Designing a minibinder for an actinomycete DUF4240 domain-containing protein

This site on a DUF4240 domain-containing protein from Actinomycetes mixes acidic side chains with aromatic ones. A binder must cover the rings without stranding nearby carboxylates away from water and polar partners. All structures and binding changes here are computed, not measured in the lab.

Target: MDKQRFWKLIETARAEAEPQEVSARAAELLASRPESEIAASQQVLWDLLAESYRAPLWAAAYLINGGCSDDGFDYFRGWLLTQGQEVFEAALTDPDSLAGHPAVAAAAAEGLDLEDESALSIAWTAYEAGTGRELPADSFTISYPALDPSWDFDFDDAAELEARLPRLSALFGPA

Starting binder: RRRRFRVSSFELAYLLAVRFLRENPGGGSTEELLALLESFLESRGVSPAVARIKALATVQALERQ

The two are predicted to dock like this:
Amino acid sequence: MDKQRFWKLIETARAEAEPQEVSARAAELLASRPESEIAASQQVLWDLLAESYRAPLWAAAYLINGGCSDDGFDYFRGWLLTQGQEVFEAALTDPDSLAGHPAVAAAAAEGLDLEDESALSIAWTAYEAGTGRELPADSFTISYPALDPSWDFDFDDAAELEARLPRLSALFGPA
Amino acid sequence: RRRRFRVSSFELAYLLAVRFLRENPGGGSTEELLALLESFLESRGVSPAVARIKALATVQALERQ
Repeated sequence: MDKQRFWKLIETARAEAEPQEVSARAAELLASRPESEIAASQQVLWDLLAESYRAPLWAAAYLINGGCSDDGFDYFRGWLLTQGQEVFEAALTDPDSLAGHPAVAAAAAEGLDLEDESALSIAWTAYEAGTGRELPADSFTISYPALDPSWDFDFDDAAELEARLPRLSALFGPA
Repeated sequence: RRRRFRVSSFELAYLLAVRFLRENPGGGSTEELLALLESFLESRGVSPAVARIKALATVQALERQ
């Protein structure tokens, strides 16, 4: 299992399930794979979560969801994983690009939060379903990389958010 | 007060685990520590599966130190 195969798993799940069921479908698909492949997926998943642990993306999550705790940011990045490789990579490079995403536009119009906690447990759930056992504790690590200190400002500061995320601020910020 | 939290639930769990080990210098059981961490994470609204994942990762990180 590697990132490319993990993204293909997500692509297949997205083709087969409604948006809110993508994580569950991904876990079902993964559960039928060889045990070692399921186990390796846990680290691939948490590596992608570590890569997306970025202050600019957190500011975007804060705008979209009307606030974003540390746990809320985990859940936002879970949702982002379910959107596929292209959306995920574009958001990492330029979080303001999410303003063009249909689900973000719908969230702005309807006041919806974009979160998916179950995405964080795709491989964990699949391993138990496929093997009847808990994933070994020593088979994965979790990391939260240092955040860019130039983004260490109060995310309630509308002027700072507008300067950095103008497209998202137009959708979610004050008029 | 800031609206954005700077410390992840994982980092808070790590600090809690360090305090547990300091208060139990003979070494508490791994099961007791995991139960403490899972209870803490669930009290913050984390699902049982994710709480277990983060608790296990916290203990593994401490054992590498």

Each mutant is built on, and compared with, the current lead, initially this 65-residue design. All mutations are in the binder.

1. Q: What does p.Arg4Glu/p.Lys54Gln do to the interaction? A: It is predicted to loosen it greatly, leaving no reliable pose. Loop residue Arg4 only grazes the target, but Lys54, in helix 3, forms salt bridges with target Asp71 and Asp74. Neutral glutamine cannot replace these, though the added glutamate may also hurt.

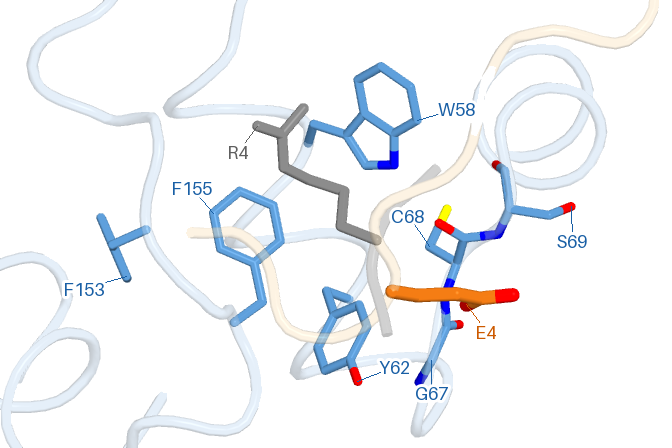
The p.Arg4Glu mutation, laid onto the earlier pose, near target Tyr62, Phe153 and Phe155, with the old side chain gray, the new one orange and target residues blue. Only one of the repeated predictions is pictured each time, with dashes for its possible hydrogen bonds; the text goes by what most predictions agree on, which may be fewer bonds.

2. Q: Does p.Arg3Thr/p.Ser8Ile improve or worsen binding? A: Neither; it looks neutral in the model. Loop position 3 has no steady contact either way. Ser8 rests against target Asp70, which isoleucine merely brushes. The current lead stays.

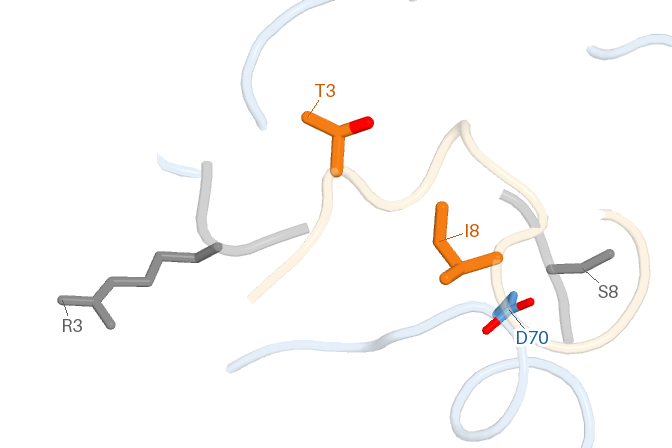
The p.Arg3Thr/p.Ser8Ile mutations and target Asp70, with the old binder laid onto the new pose.

3. Q: What is the expected effect of p.Lys54Phe/p.Gln60Arg? A: Binding is expected to diminish sharply, with no dependable pose. Phenylalanine cannot pair with the carboxylates that Lys54 meets, a plausible cause. Replacing Gln60, which lies against target Ala137 and Asp138, may contribute.

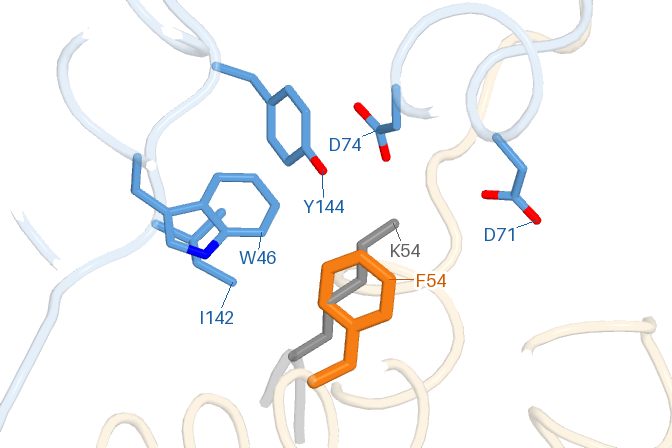
The p.Lys54Phe mutation among target Trp46, Asp71, Asp74 and Tyr144.

4. Q: Does p.Ala49Ser/p.Arg52Leu hurt or help? A: It hurts predicted binding badly, and the binder cannot be placed with confidence. In helix 3, Ala49 hardly reaches the target, while Arg52 lies on target Trp124 and pairs with Glu134. Leucine could cover a ring but offers no charge, which may explain the loss.

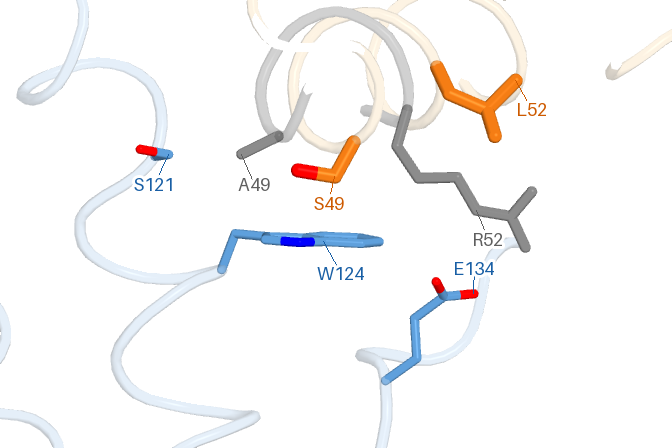
The p.Ala49Ser/p.Arg52Leu mutations, laid onto the earlier pose, beside target Ser121, Trp124 and Glu134.

5. Q: Will p.Phe5Leu/p.Ser8Gly let the binder engage more strongly? A: Yes, the model says so. Phe5 only skims target Ser69, whereas leucine nestles against target Tyr62 and Phe155. Gly8 gains a backbone hydrogen bond to target Asp70, and binder Phe10 leaves target Tyr144 to settle on Asp70 and Asp71. Glycine's flexibility may help the loop fit. Although Lys54 loses its salt bridge to Asp71, this mutant becomes the current lead.

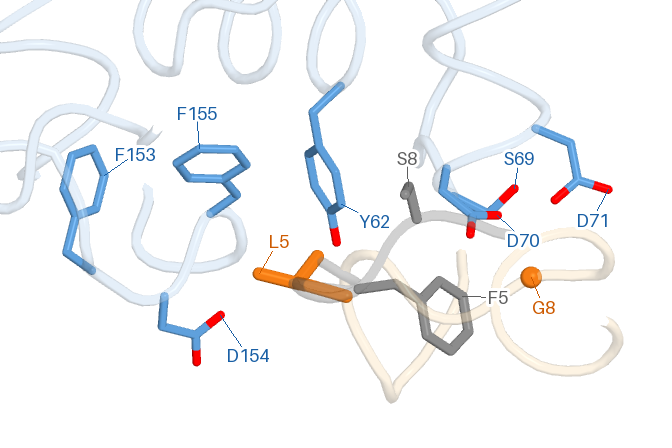
The p.Phe5Leu/p.Ser8Gly mutations with target Tyr62, Asp70 and Phe155.

6. Q: What follows from p.Arg1Tyr/p.Ala49Gly for target engagement? A: Probably much weaker engagement. Position 1 loses only faint contacts, and position 49 still just grazes target Ser121 and Trp124, so these contacts explain little. Glycine may destabilize helix 3, where Leu56 slips off target Trp124.

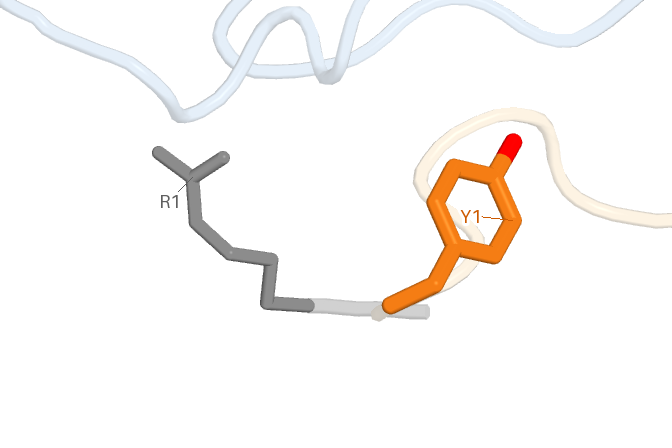
The p.Arg1Tyr mutation, with the old binder laid onto the new pose and no target residue near enough to draw.

7. Q: What does p.Glu11Arg/p.Ile53Val do to the interaction? A: It loosens the modelled interaction greatly. Arginine removes a like-charge encounter with target Asp70 but also loses Glu11's backbone hydrogen bond there. Ile53, in helix 3, fits among target Trp46, Ser121, Trp124 and Phe140; valine, one carbon shorter, misses Ser121. Either loss could matter.

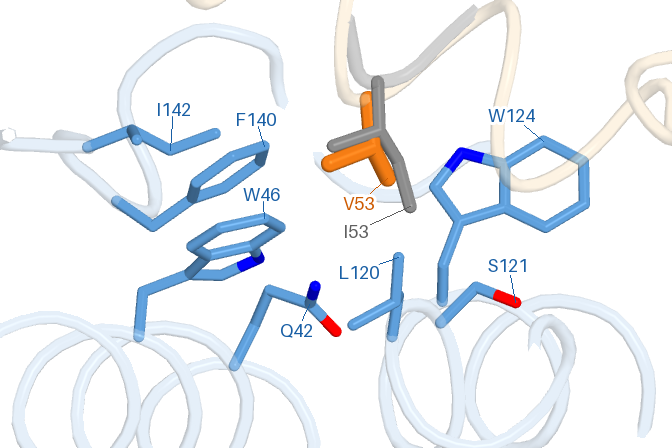
The p.Ile53Val mutation among target Trp46, Ser121, Trp124 and Phe140.

8. Q: Does p.Arg6Lys/p.Leu56Ala improve or worsen binding? A: It worsens predicted binding. Loop position 6 makes only light contact before and after. Leu56 covers target Trp124, Ala137 and Phe140, while alanine keeps only Ala137, so uncovering the rings is the likelier cause.

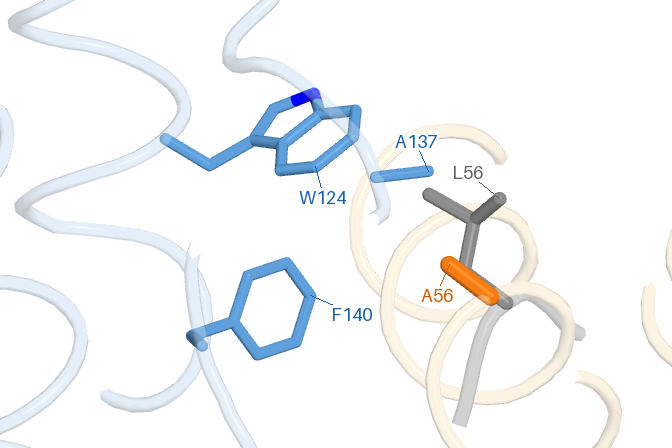
The p.Leu56Ala mutation beside target Trp124, Ala137 and Phe140.

9. Q: What effect is expected from p.Phe10Leu/p.Ile53Ala? A: Binding is expected to fall steeply. In helix 1, Leu10 keeps target Asp70 and reaches Tyr144, but gives up Asp71, Asp74 and Tyr75. Ala53 loses both target tryptophans. The pose shifts and binder Ser47 loses its hydrogen bonds to target Glu117, suggesting that the smaller side chains no longer seat the binder as before.

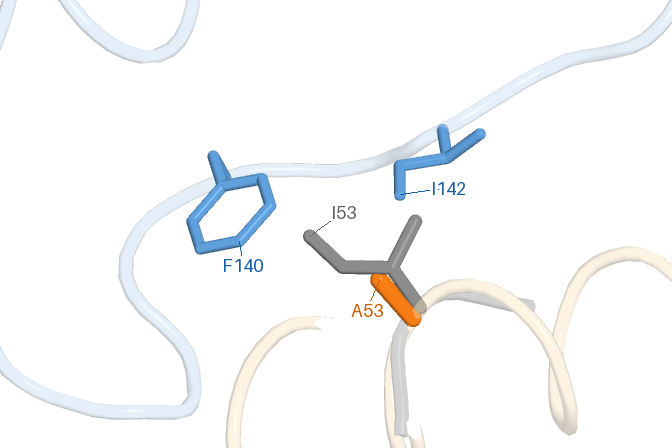
The p.Ile53Ala mutation near target Phe140 and Ile142, with the old binder laid onto the new pose.

10. Q: Does p.Arg6Met/p.Phe10Ile hurt or help? A: It hurts, by prediction. Met6, like arginine, makes only glancing contact. Ile10 lies against target Asp70 and Tyr144 but abandons Asp71, Asp74 and Tyr75, and binder Lys54 loses a hydrogen bond to Tyr144. A flat ring seems to suit this surface better than a branched chain.

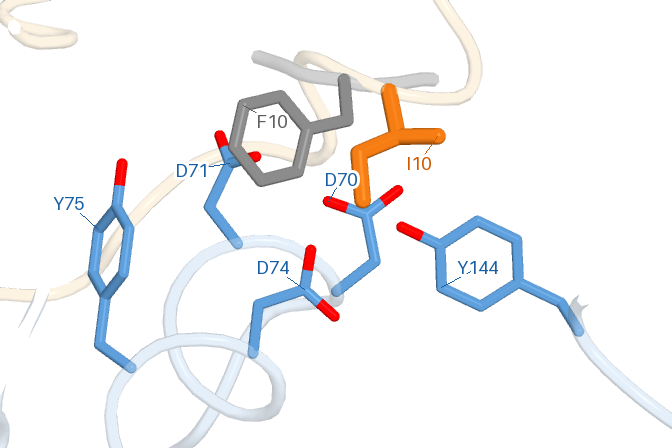
The p.Phe10Ile mutation with target Asp70, Asp71, Asp74, Tyr75 and Tyr144.

11. Q: Will p.Val50His/p.Lys54His strengthen engagement? A: No, computed engagement is far weaker. His50 keeps valine's contacts with target Glu117 and Leu120 and adds Trp46. His54 still hydrogen-bonds to target Tyr144 but loses Trp46 and the Asp74 salt bridge. Shorter and mostly uncharged, histidine is probably a poor substitute for lysine, though crowding at position 50 is also possible.

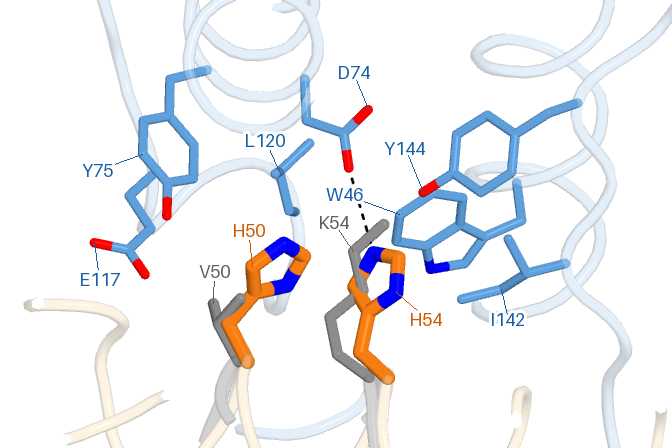
The p.Val50His/p.Lys54His mutations with target Trp46, Asp74, Glu117, Leu120 and Tyr144.

12. Q: What is the consequence of p.Val7Ile/p.Arg64Glu for engagement? A: Probably no change. Loop position 7 makes no lasting contact either way, and position 64, at the end of helix 3, loses only a brush with target Thr141. Gly8's hydrogen bond to target Asp70 disappears without evident cost. The current lead stays.

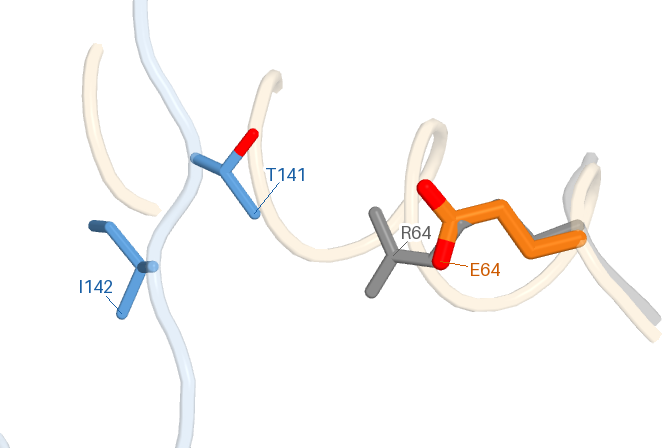
The p.Arg64Glu mutation near target Thr141 and Ile142.

13. Q: What does p.Arg2Asp/p.Ala49Lys do to the interaction? A: It is predicted to tighten it. Position 2 gives up a faint contact with target Asp156. Where alanine scarcely reaches, Lys49 lays its long chain against target Ser121 and Trp124 and hydrogen-bonds to Thr125. That is the likelier source of the gain, though it is not tested alone. Both mutations enter the current lead.

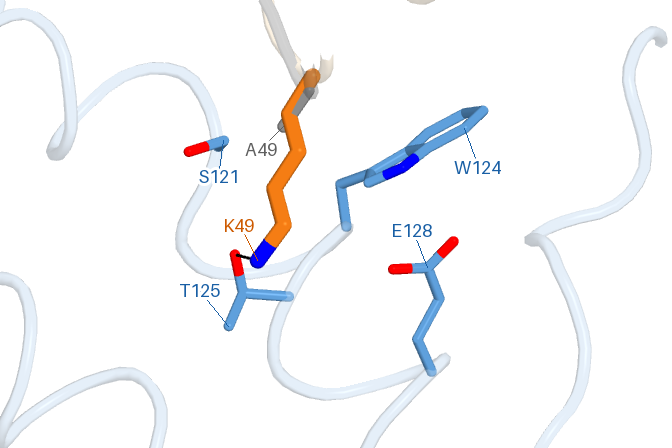
The p.Ala49Lys mutation with target Ser121, Trp124, Thr125 and Glu128.

14. Q: Does p.Phe10Leu/p.Ala57Met improve or worsen binding? A: It worsens modelled binding greatly. Leu10 trades phenylalanine's broad contact with target Asp70, Asp71, Asp74 and Tyr75 for Tyr144 alone. Met57 keeps alanine's contact with target Ile142 and also reaches Tyr144, while binder Lys54 loses its hydrogen bond there. Crowding may compound the loss of the ring.

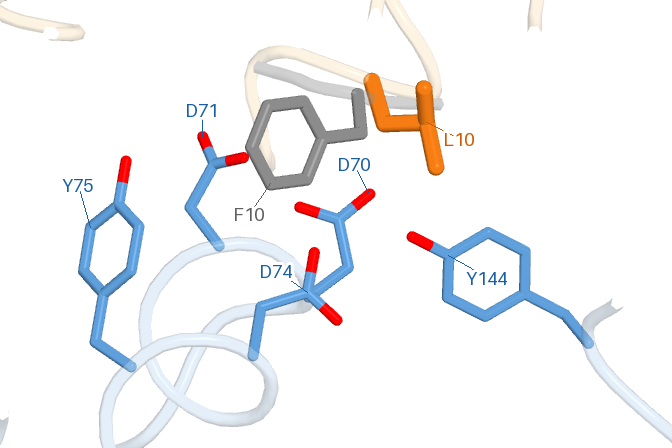
The p.Phe10Leu mutation with target Asp70, Asp74, Tyr75 and Tyr144.

15. Q: What is the expected effect of p.Ser9Asp/p.Gln60Asn? A: It is expected to diminish binding. Ser9, in helix 1, hydrogen-bonds to target Asp70 and Asp71; aspartate loses both bonds and sets a like charge beside Asp71, probably repelling it. The shorter Asn60 bonds to the target backbone at Ala137 instead of Phe140.

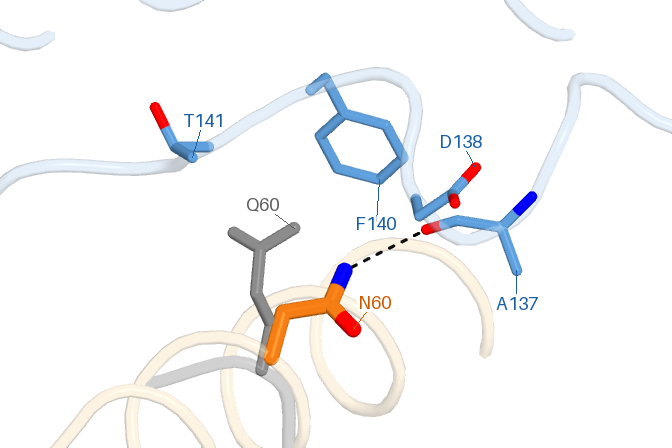
The p.Gln60Asn mutation near target Ala137, Asp138 and Phe140.

16. Q: Does p.Lys54Asp/p.Arg64Tyr hurt or help? A: It hurts predicted binding severely, and no trustworthy pose emerges. Lys54 lies along target Trp46 and Ile142 and bonds to Asp74 and Tyr144; aspartate would bring negative charge toward Asp74. Since position 64 is peripheral and tolerates glutamate, this reversal is the main suspect.

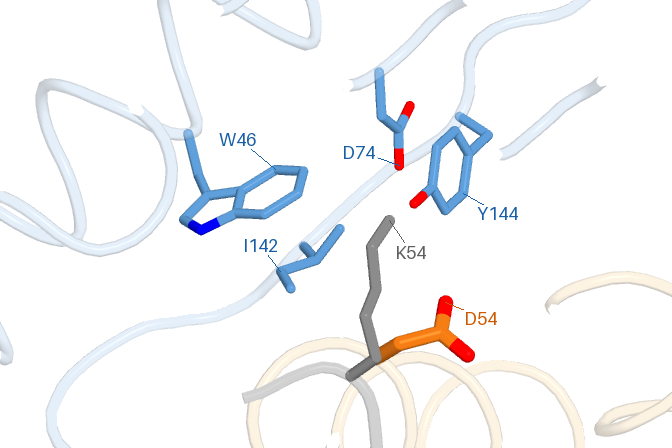
The p.Lys54Asp mutation among target Trp46, Asp74, Ile142 and Tyr144.

17. Q: Will p.Glu11Gln/p.Ile53Val make the binder engage more strongly? A: No, far less strongly in the model. Gln11 keeps the backbone hydrogen bond to target Asp70, while Val53 again misses target Ser121. A new salt bridge from binder Lys49 to target Glu128 does not compensate. Two large losses now implicate valine, though position 11 changes in both.

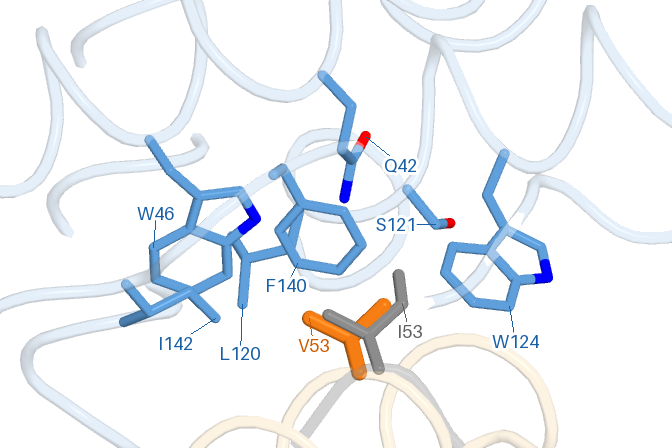
The p.Ile53Val mutation beside target Trp46, Ser121, Trp124 and Phe140.

The best design overall is mutant 13, carrying p.Arg2Asp/p.Phe5Leu/p.Ser8Gly/p.Ala49Lys. It is predicted to bind far better than the start, with a confidently modelled interface.

Final binder: RDRRLRVGSFELAYLLAVRFLRENPGGGSTEELLALLESFLESRGVSPKVARIKALATVQALERQ

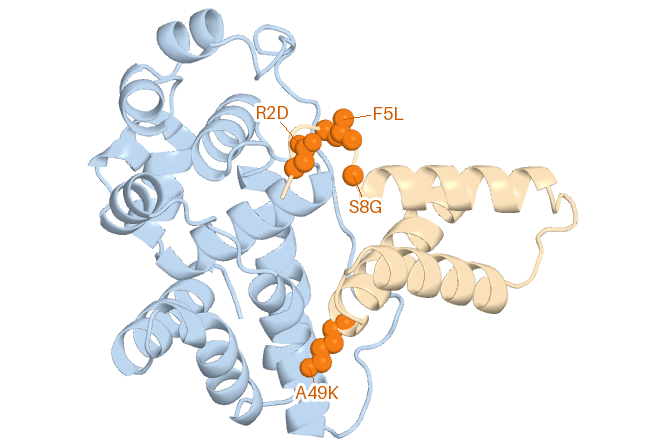
The whole final complex, with the target pale blue, the binder pale orange and side chains that differ from the start as orange spheres.

What does this target want? Mutations come in pairs, so single-residue preferences are inferences. Around target Asp70 and Asp71, the predictions favor backbone hydrogen bonds from the binder's loop and the start of helix 1, with Leu5 and Gly8 together, a small neutral hydrogen-bonding residue at 9 and an aromatic ring at 10.

Along helix 3, they favor the nonpolar bulk of Ile53 and Leu56 over target Trp124 and Phe140, flanked by long basic side chains that both cover rings and make polar bonds: Lys49 to target Thr125, Arg52 to Glu134 and Lys54 to Asp74. Binder Val50 and Ala57 stay compact, while Ser47 and Gln60 add hydrogen bonds at the edges.

The predictions argue against removing the positive charge at 52 or 54, shrinking 53 or 56, replacing the ring at 10 with a branched chain, or placing an acid at 9 or glycine at 49. Binder positions 3, 7 and 64 appear more forgiving.